# Replacements in a minibinder against a bacterial carboxypeptidase regulatory-like domain-containing protein

Target, a bacterial carboxypeptidase regulatory-like domain-containing protein: MRKLLTAALLALTTPLMAAEATGSIAGAADAGAQIVVTNIGSGEIIGIMVRDDGTYRAEGLKPGRDRIVETGPHHAPREVGVNAGKESQVDLAARK

Starting minibinder: SETLEDVYNKMMELIEYARKMLEKEGGSKEDFEIVEQMERIAESLKRGEDTEREVRELLERYDRMLGRGAKPSLVFAVEKFRVLLSRYDKLKNQ

Backbone model:
């Protein structure tokens, strides 16, 4: 009984400790595509792969404005604010 | 601190890297034409010329390619070029 409460508390606290100086972006995208994330202010660029289940996650991002581009078709670039200790939900997947 | 010449040199390094990677990825003629447009813009900036129209044309062309799907190296190259253009502009207006 008490093990379930402990597990829930640990899950809730983990993201806060991992993101004190950084934030993250996550969401849905086309499986097998690449996502290019650019911090507009610093010019840092990372590339990540979309997982087979159609999800992606970019971690360790400095706070600021980020531009997100998916290499797959039917894709519009997005801009999102990244905040320390928070995860921004950004779905990139094309409906068609 | 970073100078206009430093940013120009980074643009040229990016352009060379993009060409090499597009060769490996089997880039289309249009992919290479985008990189050529980037090079002409960088050279115009170095000469102190106004590049607003050329940059707009490049980015509009790139946006159309994104709609069809683009090579990863082209996406990386153009996205980094955006950053370098912005940095060049900021340094020029200091």
């Amino acid at each position: 009984m008490r093990k379930l409460l402990t597990a829930a508390l640990l899950a809730l606290t983990t993201p806060l400790m991992a993101a004190e100086a950084t934030g993250s972006i996550a969401g849905a995208a086309d499986a097998g595509a690449q996502i290019v994330v650019t911090n507009i202010g610093s010019g840092e660029i990372i590339g990540i792969m979309v997982r087979d289940d159609g999800t992606y996650r970019a971690e360790g991002l400095k706070p600021g404005r980020d531009r997100i581009v998916e290499t797959g078709p039917h894709h519009a670039p997005r801009e999102v604010g990244v905040n320390a200790g928070k995860e921004s939900q950004v779905d990139l997947a094309a409906r068609k | 601190s970073e100078t206009l010449e430093d940013v120009y040199n980074k643009m040229m390094e990016l352009i060379e890297y993009a060409r090499k990677m597009l060769e490996k990825e089997g880039g289309s003629k249009e992919d290479f034409e985008i990189v050529e447009q980037m090079e002409r813009i960088a050279e115009s900036l170095k000469r102190g010329e106004d590049t607003e129209r050329e940059v707009r044309e490049l980015l509009e062309r790139y946006d159309r390619m994104l709609g069809r799907g683009a090579k990863p190296s082209l996406v990386f190259a153009v996205e980094k070029f955006r950053v370098l253009l912005s940095r060049y502009d900021k340094l020029k207006n200091q």

Every structure and every effect reported here was computed rather than measured.

## K90R

When K90R was introduced into the binder, the predicted verdict for binding was improvement. Position 90, in helix 4, made no consistent contact with the target as either lysine or arginine. Elsewhere, binder E79 gained packing against target V36, while binder K80 lost its hydrogen bond to the backbone of target G43. These contacts did not explain the gain. K90R was kept, and this mutant became the template, the best design so far and the basis for the next comparison.

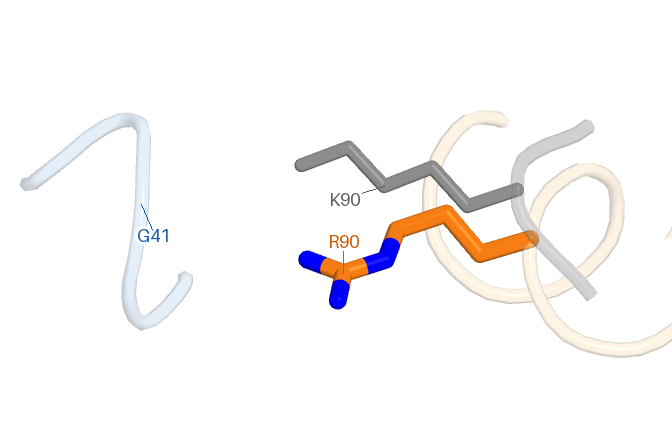
Binder replacement K90R with target G41, showing the old side chain in gray, the new one in orange and the target in blue. Dashes in these pictures mark polar contacts in a single prediction; a bond that most other predictions lack is treated as absent in the text.

## K80E+R82Y

The computed call for K80E+R82Y was that binding was sharply down. In the template, binder K80 lay against target I45, and binder R82 rested on target R67 despite their shared positive charge. The mutant could not be placed on the target with confidence, leaving no new contacts to interpret. Reversing the charge at 80 or installing an aromatic ring at 82 could each have disturbed this face of helix 4, but their effects could not be separated. Neither was kept.

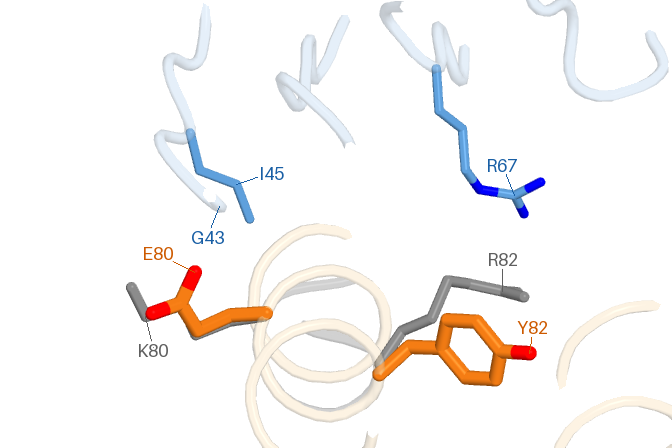
K80E+R82Y laid onto the template's pose, with target G43, I45 and R67.

## E79T

E79T was predicted to be a major setback. Binder E79, in helix 4, had formed a salt bridge with target R67 and packed against V36, R67 and V69 on the target's strands. Glutamate suits such a site because its methylene groups can lie on valines while its carboxylate reaches an arginine. Threonine, short and neutral, probably could not fill both roles, and no reliable pose emerged. The template kept E79.

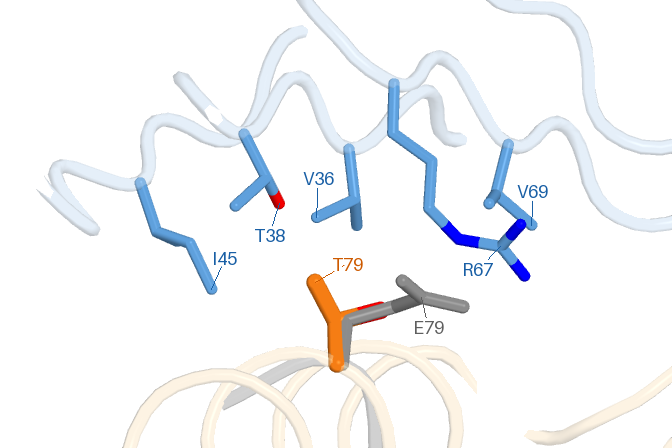
E79T laid onto the template's pose, with target V36, T38, I45, R67 and V69.

## L66S

With L66S in place, the modelled verdict was severe impairment of binding. Binder L66, in helix 3, had packed against target V69, whereas serine only grazed target G72. Binder V75 also lost its contact with target V36. A small polar side chain offers little surface to a valine, and the second loss suggested that the leucine helped seat helix 4 as well. L66 was retained.

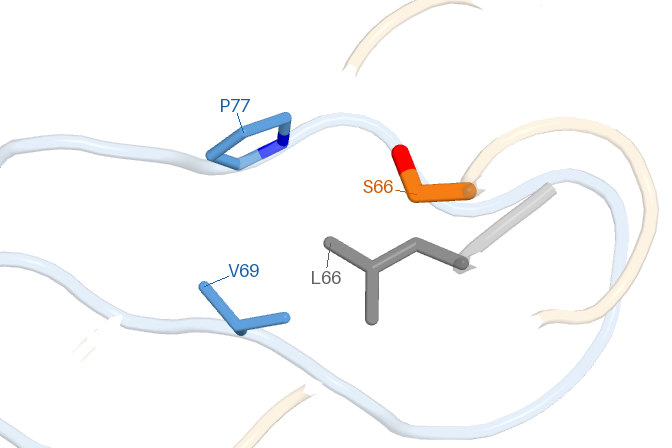
L66S with target V69 and P77.

## G67L+P72L

For G67L+P72L, the prediction was that binding was up. Binder G67, in helix 3, had only brushed target P73, while L67 made a backbone-to-backbone hydrogen bond with target H74. In helix 4, binder P72 had made marginal contact with target Q34, while L72 packed against both Q34 and T71. Binder A70, in the loop between the helices, also gained a backbone-to-backbone hydrogen bond with target T71.

The longer side chain at 72 may have added useful packing, and replacing a flexible glycine may have steadied the backbone facing the target loop. The H74 bond did not require leucine, however, since the starting design had made it with glycine. Neither replacement could be credited alone, and both entered the template.

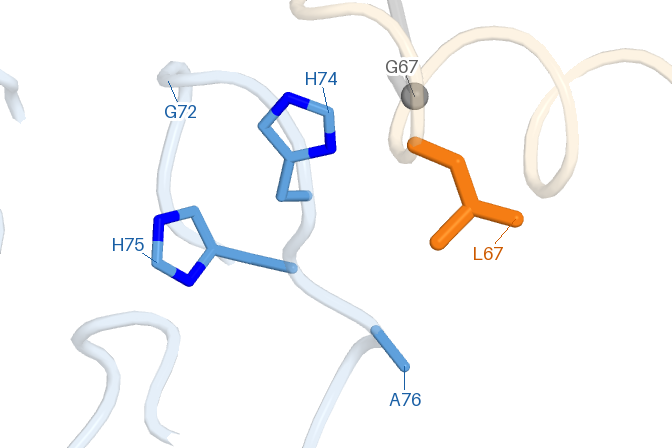
G67L, from the G67L+P72L mutant, with target G72, H74, H75 and A76.

## V83Y

V83Y was likely an improvement, according to the prediction. Binder V83, in helix 4, had packed only against target G43. Tyrosine kept that contact, extended onto target S42 and hydrogen bonded to the S42 backbone, although binder E79 lost its packing on target V36. This glycine-rich stretch of the target offers backbone more than side chains, which plausibly favored a flat ring tipped with a hydroxyl. Y83 was carried into the template.

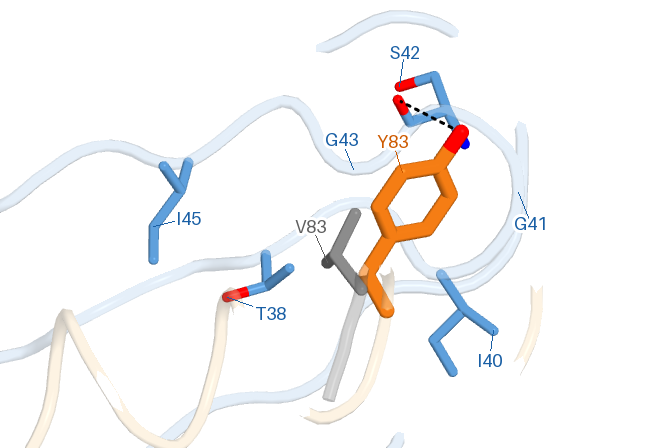
V83Y with target T38, I40, G41, S42, G43 and I45.

## V75I

When V75I was introduced, the computed verdict for binding was essentially no change. Valine and isoleucine at this helix 4 position both packed against target V36, V69 and T71. The largely nonpolar patch apparently had room for the extra carbon but gave it no new partner. The template kept V75.

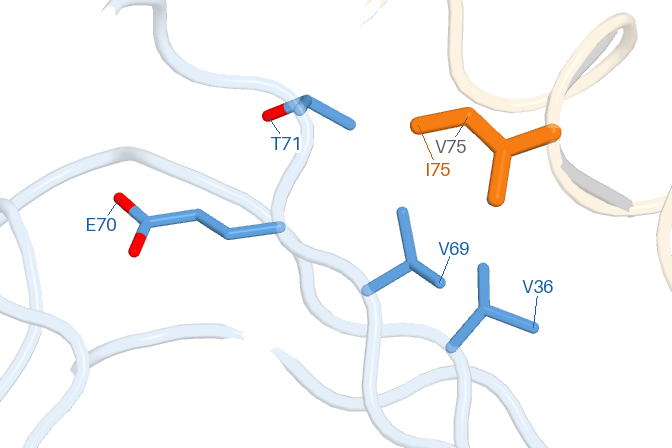
V75I with target V36, V69, E70 and T71, the old binder laid onto the new pose.

## A70G+R82T

The call for A70G+R82T was that predicted binding was down. Binder G70 lacked the backbone hydrogen bond that A70 had made with target T71, and binder T82 lacked the contact that R82 had made with target R67. The surrounding interface shifted too. Binder L66, L67 and V75 lost, respectively, packing on target P77, the bond to target H74 and packing on target V69. In exchange, binder D63 packed against and hydrogen bonded to target H75, and binder L66 formed a backbone bond with target G72.

Glycine may have loosened the binder loop, and threonine may have been too short, but this pair could not apportion the loss. Both replacements were dropped.

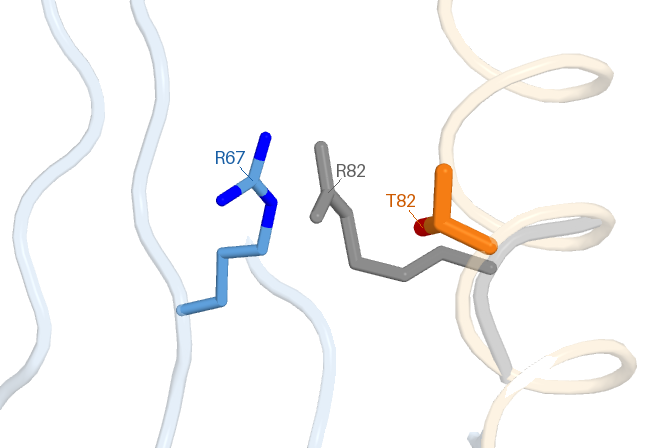
R82T, from the A70G+R82T mutant, with target R67.

## L66A+E79D

L66A+E79D was expected to be a large setback for binding. The template's L66 had covered target V69 and P77, and its E79 had packed on target V69 and R67 while forming the salt bridge. With both side chains shortened, the mutant had no dependable pose. Aspartate preserved the negative charge but might have lacked the reach. Since shrinking L66 had already been very costly, the alanine alone could also have accounted for the result. The template was unchanged.

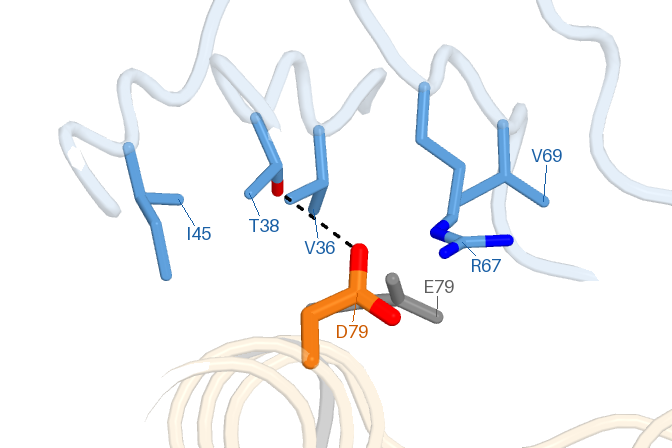
E79D, from the L66A+E79D mutant, with target V36, T38, I45, R67 and V69.

## R82T

With R82T introduced alone, the predicted verdict was impairment. Threonine removed the close approach of like charges between binder R82 and target R67, but also the packing between them, and made no lasting contact of its own. Binder V75 lost its packing on target T71, while binder L66 gained a backbone hydrogen bond with target H74.

Arginines can stack their flat guanidinium groups, and binder E79 may have offset the repulsion, so the contact was perhaps worth more than it cost. This mutant also showed that the decline with A70G+R82T need not have come from the glycine. R82 stayed.

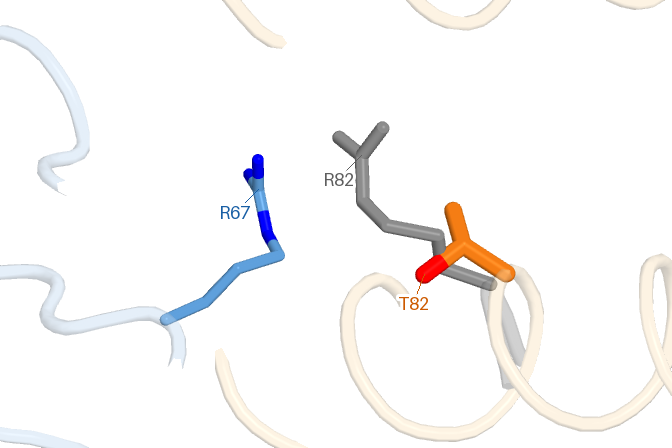
R82T with target R67.

## Y83N

The modelled call for Y83N was that binding was down. Asparagine still packed against target G43 and found a hydrogen bond to the backbone of target I40, but it gave up both the packing and the hydrogen bond that tyrosine had made with target S42. A backbone hydrogen bond alone thus seemed insufficient. Valine and asparagine both fell short of tyrosine, which suggested that the ring's reach and surface mattered. Y83 was retained.

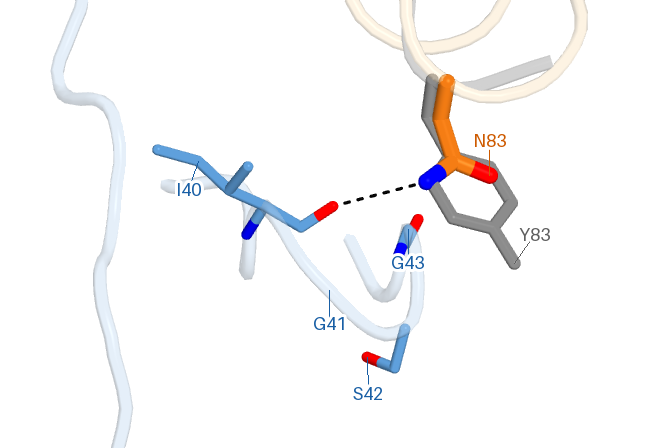
Y83N with target I40, G41, S42 and G43.

## L66M

L66M was likely a setback for predicted binding. Leucine had sat firmly on target V69 and P77, whereas methionine only skimmed the target from V69 through H74. The penalty was smaller than with serine, consistent with a need for nonpolar bulk. Shape seemed to count as well, since the flexible, unbranched methionine did not reproduce leucine's packing. The template kept L66.

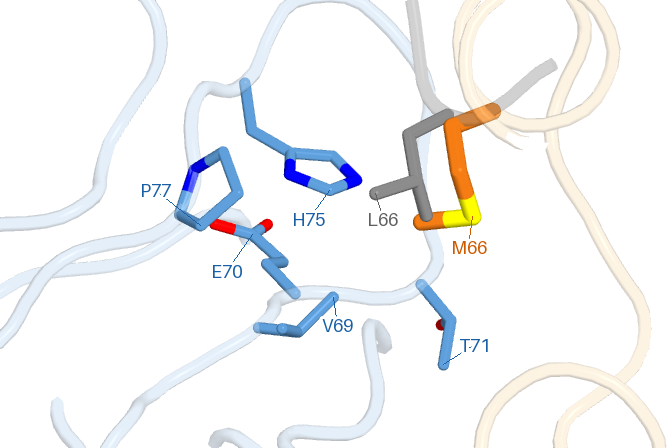
L66M with target V69, E70, T71, H75 and P77.

## E79R

Once E79R was introduced, the computed verdict was severe impairment. Glutamate's salt bridge with target R67 and its packing on target R67 and V69 gave way to a complex with no credible pose. Arginine had ample length, but it would have put another positive charge beside target R67 and binder R82 while removing the acid that probably balanced them. It was not kept.

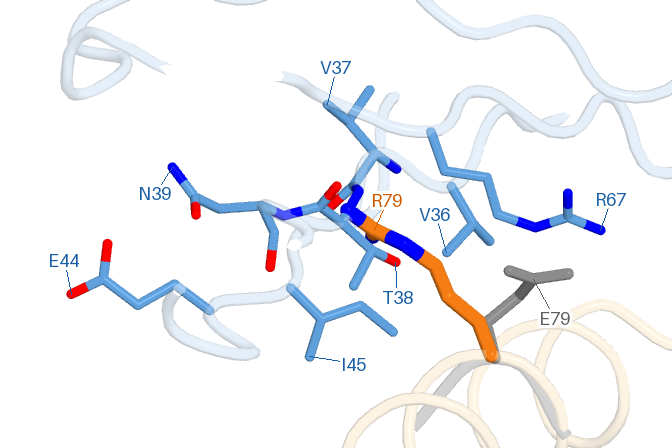
E79R laid onto the template's pose, with target residues including V36, T38, I45 and R67.

## E79S

For E79S, the call was that predicted binding was steeply down. Serine could neither form glutamate's salt bridge with target R67 nor offer much surface to target V69, and again the binder could not be confidently placed. Serine adds no positive charge or bulk, so this result, together with those for threonine and arginine, pointed to the loss of glutamate itself as the common cause. E79 remained.

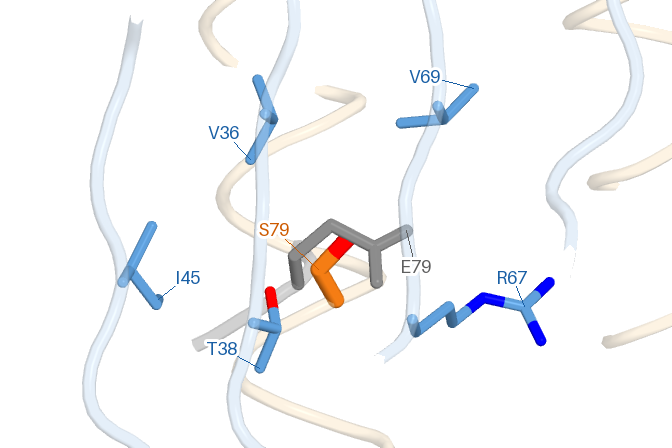
E79S with target V36, T38, I45, R67 and V69.

## L66S+R68V

L66S+R68V was predicted to be a serious setback. Binder position 66 traded its packing on target V69 and P77 for glancing contact with target G72 and P73. Nearby in helix 3, V68 packed against those same loop residues, where R68 had only brushed P73. Binder Y62 gained packing and a hydrogen bond with target H75. The backbone bond from binder L67 moved from target H74 to G72, and the one between binder A70 and target T71 disappeared.

Helix 3 appeared to have resettled along the target loop, but its new contacts did not rescue the design. L66S alone had been similarly damaging, and the separate effect of R68V remained unknown. Neither was kept.

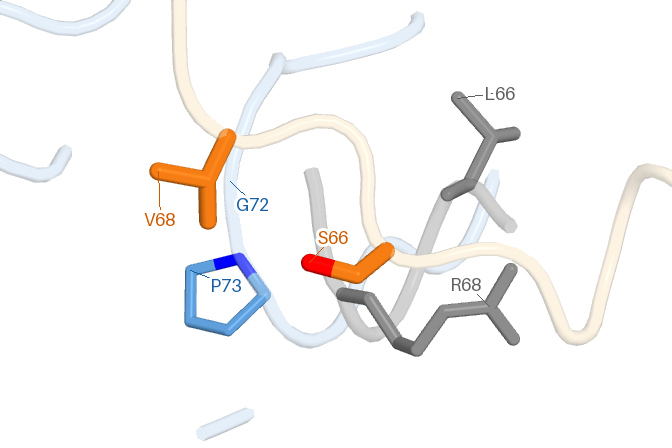
L66S+R68V with target G72 and P73, the old binder laid onto the new pose.

## A70H+K80F

When A70H+K80F was introduced, the predicted verdict for binding was heavy impairment. Binder H70 preserved the backbone hydrogen bond that alanine had made with target T71. Binder F80 packed against target G43 and I45 but lacked the lysine's hydrogen bond to the G43 backbone.

That loss might have contributed, although the K90R mutant had improved while losing the same bond. The contacts therefore did not explain the size of the drop, and neither replacement could be singled out. The template was left as it was.

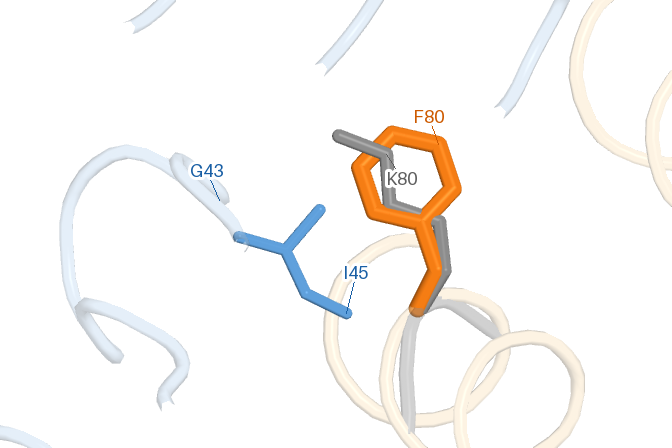
K80F, from the A70H+K80F mutant, with target G43 and I45, the old binder laid onto the new pose.

## The best design

The best design carried G67L+P72L+V83Y+K90R. It was predicted to bind far better than the starting minibinder, and its interface was modelled with confidence.

Final sequence: SETLEDVYNKMMELIEYARKMLEKEGGSKEDFEIVEQMERIAESLKRGEDTEREVRELLERYDRMLLRGAKLSLVFAVEKFRYLLSRYDRLKNQ

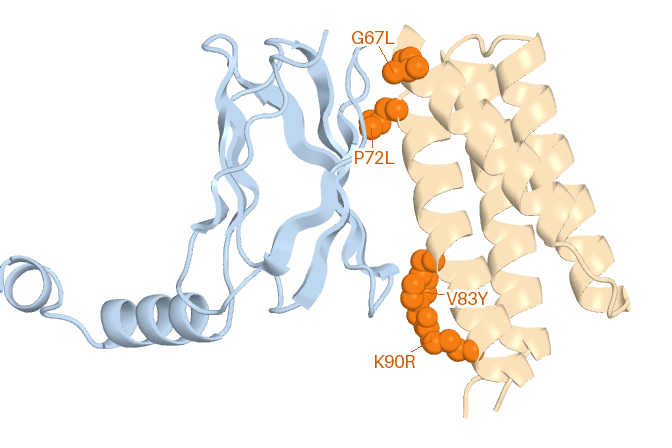
The whole final complex, with the target in pale blue, the binder in pale orange and the side chains that differ from the start as orange spheres.

## What the predictions favored against this target

Above all, the predictions favored glutamate at binder position 79, paired with target R67, and leucine at 66, covering target V69 and P77. Between them, position 75 accepted valine or isoleucine against target V36, V69 and T71. Binder F76 lay across target V36, I45, I46 and G47, though it was never varied.

Toward the target's S42 and G43, the predictions favored tyrosine at binder 83, which supplied both a broad surface and a backbone hydrogen bond. Arginine was preferred to threonine at 82 despite its like-charged partner. The best design also kept lysine at 80, bonded to the target G43 backbone, and alanine at 70, though neither was tested alone. Leucines at 67 and 72 were favored as a pair, with binder L72 on target Q34 and the backbones of binder L67 and A70 bonded to target H74 and T71. Arginine at 90 helped for no visible reason.

The predictions argued against short neutral or positive side chains at 79, small or unbranched ones at 66, and smaller substitutes for R82 or Y83. New contacts along the target's G72 to H75 loop did not compensate when packing on V69 and P77 was given up.